# Designing a minibinder for TsaE

The starting design is a 93-residue minibinder that lays two helices against its target, the bacterial tRNA threonylcarbamoyladenosine biosynthesis protein TsaE. All structures and outcomes here are model predictions, not experimental measurements.

Target: MIEIHGLDEMERFGTSLASKLSAGDVLLLEGDLGAGKTTLSQKIGAALGVKRNINSPTFNIIKSYNGDTLKFHHMDCYRLEESDEDLGFEEYFNDEAVTVIEWSRFIKDYLPPTYMVIHIQVESETARQITLEAQGTHYEQIKESLLNELSTD

Starting binder: HLSEEQKKRDWKVVLRYMKRVRELRRQAGREARARGSKGPQKKKDEEISDQLQDILDLMDKAMIAHLNGQLTYEQLIAILEALEAEAKALVAQ

Both helices meet a target loop, where binder W11, M18, D60, M63, I64 and L67 gather around target F59. From helix 1, binder R26 and R30 form salt bridges with target E91. On helix 2 the charges are reversed: binder D54 and D57 pair with target R52. Each step alters the parent, the leading design at that point.

## 1. R26→P/R30→H

Problem: Both helix 1 arginines pair with target E91, and R26 also contacts target Y92 and D95. What do proline and histidine do here?

Solution: Predicted binding is about the same, and the parent stays. Neither new residue keeps a steady contact, but binder R22 gains a hydrogen bond to the target I62 backbone and binder E46 engages target N66, which may compensate.

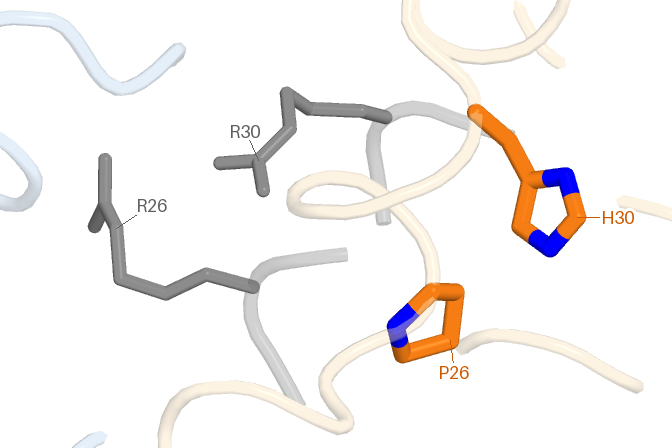
R26→P/R30→H with the old binder overlaid on the new pose, old side chains gray and new ones orange; target residues, blue elsewhere, are too distant to appear. Throughout, dashed lines are the polar contacts of just the one model drawn; the description keeps to bonds found in a majority of the models.

## 2. E46→D

Problem: Binder E46, on helix 2, only grazes target N66. Does shortening it by one carbon matter?

Solution: The substitution is predicted to improve binding and joins the parent. D46 keeps the charge and the same marginal contact, so the contacts do not explain the gain.

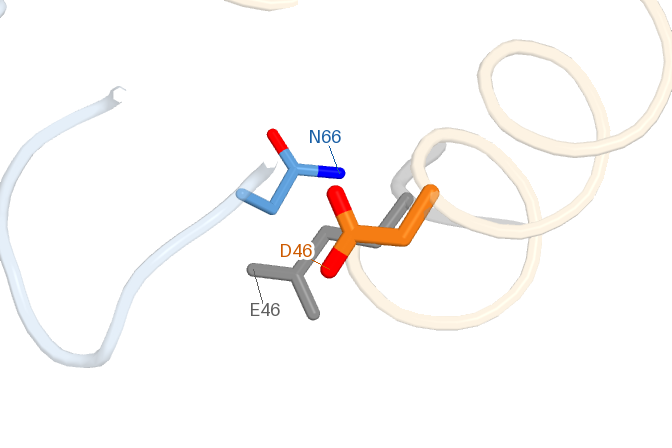
E46→D beside target N66.

## 3. D57→N

Problem: On helix 2, binder D57 forms salt bridges with target R52 and K63. How does a neutral amide of similar size fare?

Solution: Predicted binding is weaker, so D57 stays. N57 just brushes target N60 and K63, and binder Q53 loses contact with target R52. In this parent, apparently nothing makes up for the lost charge pairs.

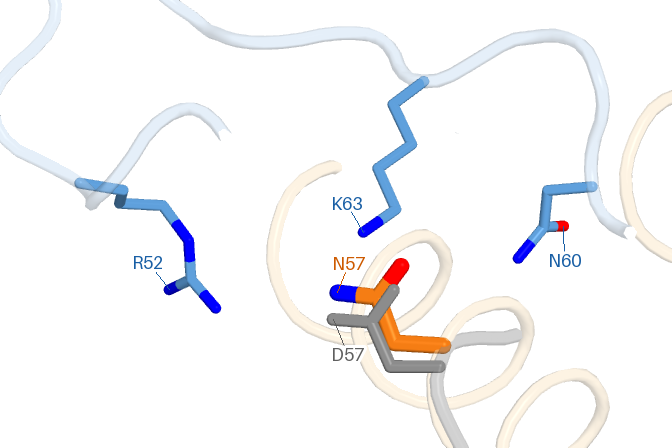
D57→N with target R52, N60 and K63.

## 4. R26→E/D60→E

Problem: Binder R26 pairs with target E91 and D95, while binder D60, on helix 2, hydrogen-bonds to target T58 and the backbone of target F59 and N60. What if both become glutamate?

Solution: The pair is predicted to impair binding severely and is dropped. E26 pairs with target K71 but sits near the like-charged target D95. E60 reaches target K63 but loses the bond to the target N60 backbone. Either substitution could contribute.

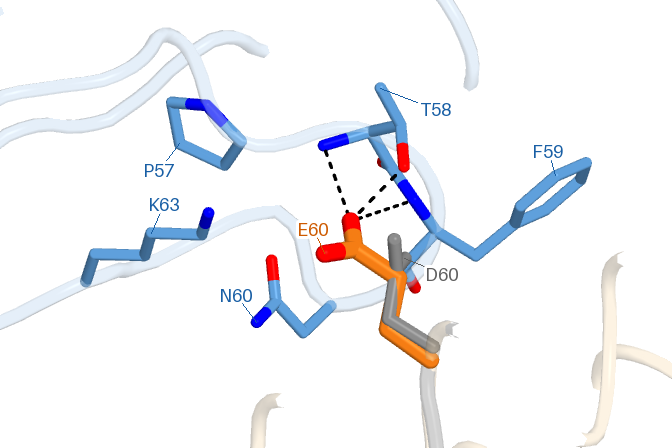
D60→E with target P57, T58, F59, N60 and K63.

## 5. D60→E

Problem: What happens when binder D60, with its hydrogen bonds to the target loop, is lengthened on its own?

Solution: Predicted binding weakens, and the parent stands. E60 bonds to target T58 and F59 and pairs with target K63, but it and the binder L56 backbone lose their hydrogen bonds to target N60. The extra carbon probably spoils the fit. The larger loss in step 4 suggests that R26→E adds harm there.

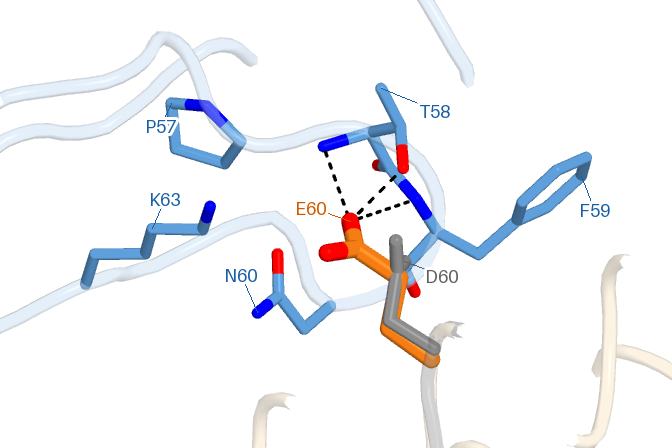
D60→E alone, among target P57, T58, F59, N60 and K63.

## 6. L15→F

Problem: Binder L15, on helix 1, rests against target E85 and L87. How does an aromatic ring suit this spot?

Solution: Predicted binding is far weaker, so leucine remains. F15 adds contacts with target I61 and L80, both partners of binder W11, which loses its hydrogen bond to the target F59 backbone. Binder R26 also loses its salt bridge to target D95. The ring may gain its contacts by crowding the tryptophan.

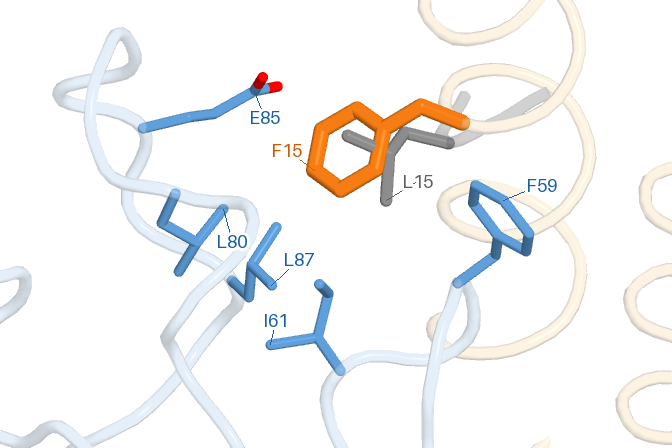
L15→F with target F59, I61, L80, E85 and L87.

## 7. R26→Y/M63→A

Problem: Binder R26 contacts target E91, Y92 and D95, and binder M63, on helix 2, lies against target F59. What follows from tyrosine and alanine?

Solution: Together they are predicted to impair binding greatly and are discarded. No reliable bound structure emerges. Lost charge pairing and thinner packing around target F59 are both plausible causes, but cannot be separated.

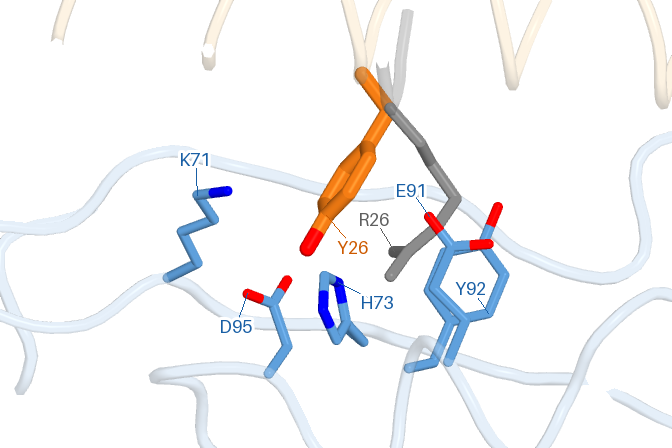
R26→Y with target K71, H73, E91, Y92 and D95.

## 8. D60→L

Problem: Binder D60 touches target F59 as well as hydrogen-bonding to its loop. What does a similarly branched, nonpolar side chain do?

Solution: Predicted binding falls sharply, and aspartate stays. The variant cannot be placed with confidence. Leucine's side chain makes no hydrogen bonds, so it probably leaves the loop's polar groups without a partner.

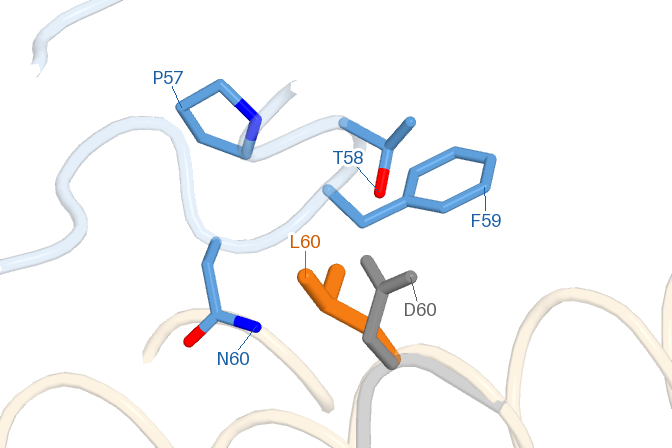
D60→L overlaid on the parent's pose, with target P57, T58, F59 and N60.

## 9. K19→V/R22→P

Problem: On helix 1, binder K19 and R22 hydrogen-bond to the target backbone at D86 and N60, respectively. How do valine and proline compare?

Solution: They are predicted to impair binding, and neither is kept. V19 merely skims target L87, and P22 target Y92. Both bonds disappear, as do those from binder W11 and R25 to the target backbone. Proline may disturb the helix, though its effect is not isolated.

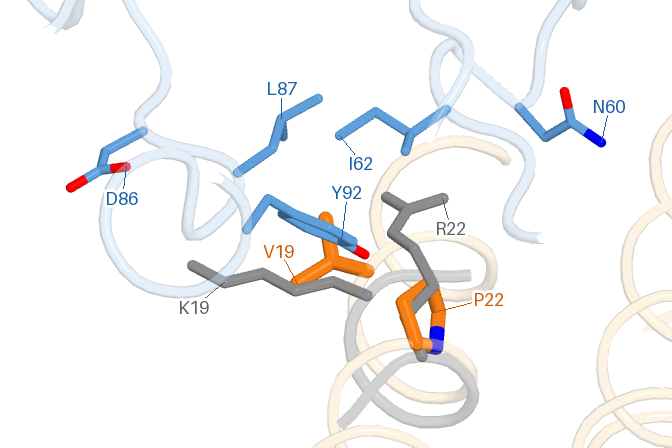
K19→V/R22→P with target N60, I62, D86, L87 and Y92.

## 10. D57→H

Problem: Binder D57 pairs with target R52 and K63. What does histidine do in its place?

Solution: Much weaker predicted binding leaves the parent unchanged. The bound arrangement is too uncertain to read, but a bulkier ring with no negative charge may fit poorly beside these basic residues.

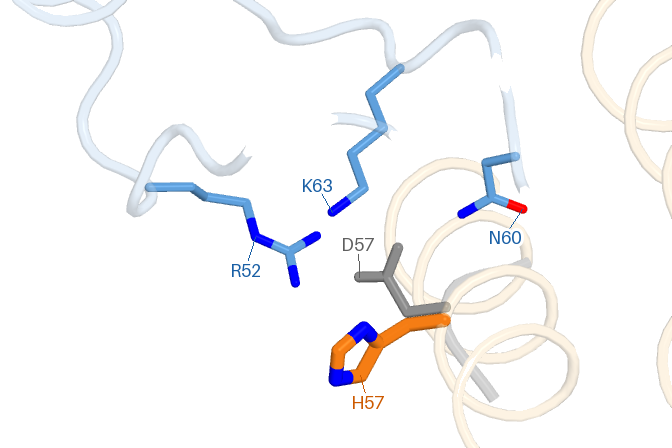
D57→H with target R52, N60 and K63.

## 11. R33→E/D57→K

Problem: Binder R33, on helix 1, sits near the like-charged target K71, while binder D57 pairs with target R52 and K63. What if both charges are reversed?

Solution: This is predicted to impair binding heavily and is set aside. No dependable pose is found. Repulsion between K57 and the basic target residues is a likely cause, although R33→E may contribute.

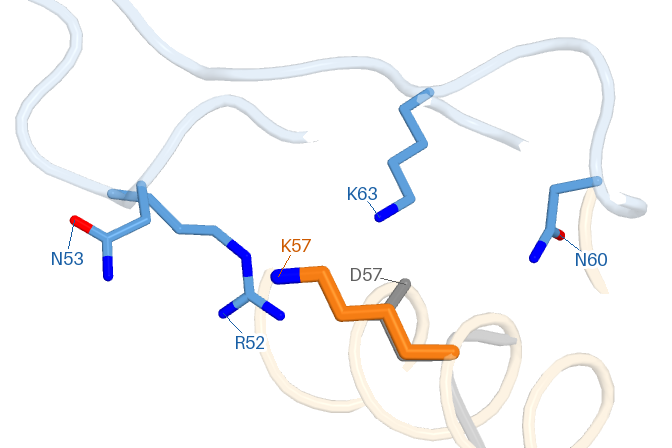
D57→K overlaid on the parent's pose, with target R52, N53, N60 and K63.

## 12. M18→W/D60→V

Problem: Binder M18, on helix 1, leans on target F59 and N60, whose backbone hydrogen-bonds to binder D60. How does the loop receive tryptophan and valine?

Solution: Predicted binding is much weaker, so the parent holds. The binder's placement is uncertain. Valine, like leucine, cannot supply aspartate's hydrogen bonds, which could account for the loss; tryptophan's share is unknown.

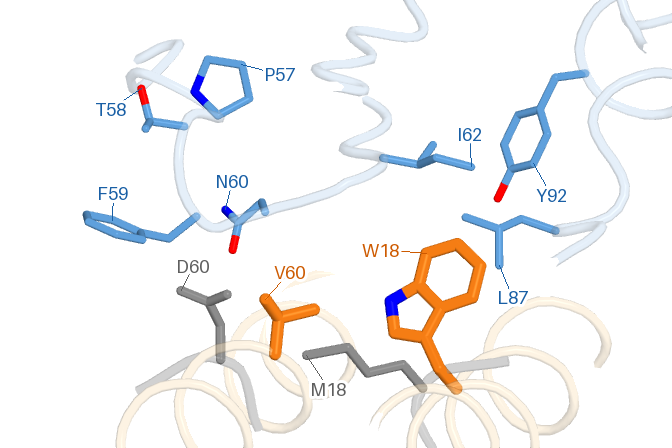
M18→W/D60→V with target residues including T58, F59 and N60.

## 13. R26→L

Problem: Binder R26 lies along target E91 and Y92 and forms salt bridges with target E91 and D95. What changes with leucine?

Solution: It is predicted to impair binding, so arginine remains. L26 keeps the packing but loses the polar contacts, while binder R33 picks up target D95. Lost charge pairing may matter, but step 1 removes it at no net cost, so the effect seems to depend on how other contacts adjust.

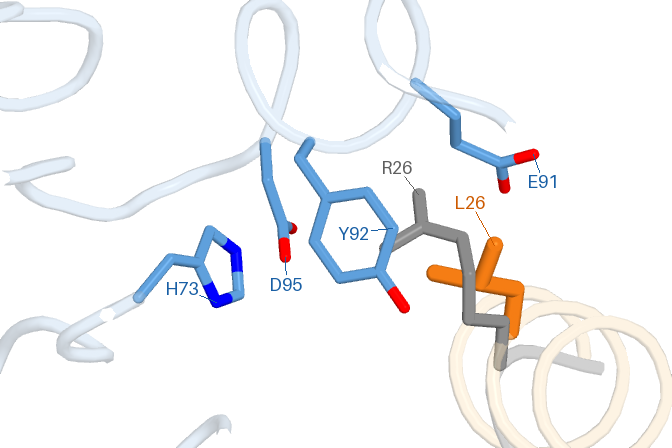
R26→L with target H73, E91, Y92 and D95.

## 14. R25→Q/D57→N

Problem: Binder R25, on helix 1, touches target S64 and hydrogen-bonds to its backbone; binder D57 pairs with target R52 and K63. What if both become neutral amides?

Solution: Predicted binding is stronger, and both substitutions enter the parent. Q25 only grazes target S64, and N57 target N60 and K63. Elsewhere, binder R26 hydrogen-bonds to target Y92, binder R33 takes over its salt bridge to target D95, and the binder D46 backbone bonds to target N66. Since D57→N alone is unfavorable, R25→Q makes the difference, perhaps by letting the helices resettle, though it is never tested alone.

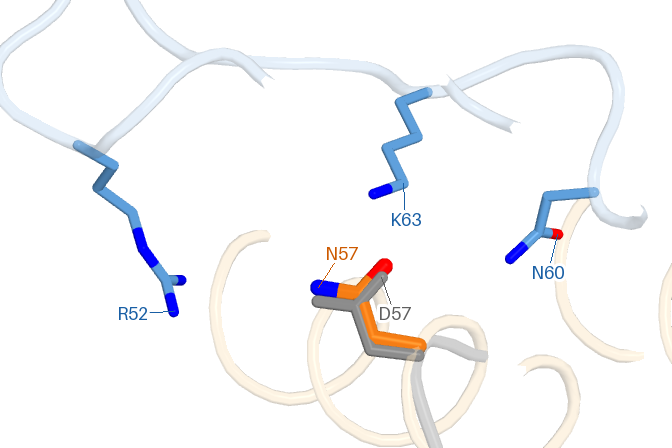
D57→N beside target R52, N60 and K63.

## 15. R22→M

Problem: Binder R22 sits by target N60, whose backbone it hydrogen-bonds to in the starting design. How does a flexible, nonpolar side chain fare?

Solution: Methionine is predicted to improve binding and is carried forward. M22 settles against target N60, which gains a hydrogen bond from binder N57 and packing from binder D60 while losing its bond to the binder L56 backbone. Unlike proline, methionine suits a helix, and it probably allows a closer fit around the loop.

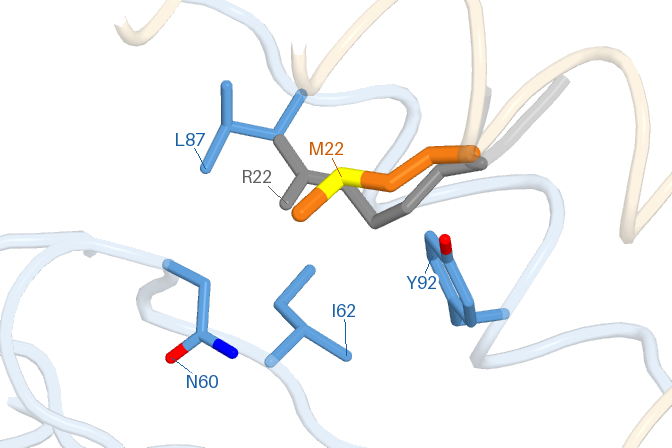
R22→M with target N60, I62, L87 and Y92.

## What TsaE wants from a binder

The best design carries R22→M/R25→Q/E46→D/D57→N. Its interface is confidently modelled, and its predicted binding is far stronger than at the start.

Final binder: HLSEEQKKRDWKVVLRYMKRVMELQRQAGREARARGSKGPQKKKDDEISDQLQDILNLMDKAMIAHLNGQLTYEQLIAILEALEAEAKALVAQ

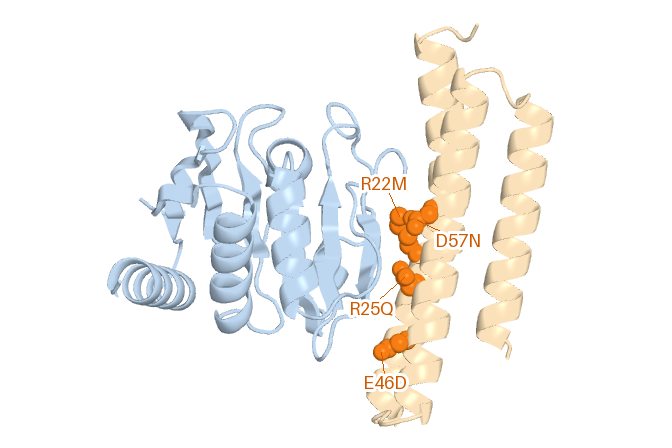
The final complex, with the target pale blue, the binder pale orange and side chains that differ from the start as orange spheres.

The predictions favor a precise fit to the target loop from T58 to I61. Binder position 60 needs short, hydrogen-bonding aspartate, with longer or nonpolar replacements faring worse. Hydrophobic binder W11, M18, M63, I64 and L67 surround target F59, while binder M22 and N57 meet target N60. That asparagine is favored only alongside binder Q25; otherwise aspartate is preferred.

Around this core, the modelled charges are largely complementary. Binder K8, K19, R26, R30 and R33 face target E82, E85, E91 and D95, and binder D50 and D54 pair with target R52. Binder position 46, near target N66, favors aspartate over glutamate.

The predictions argue against phenylalanine at binder position 15, leucine at 26, and histidine or probably lysine at 57. They favor preserving the hydrogen bonds from binder W11 and D60 to the target loop over simply adding contacts.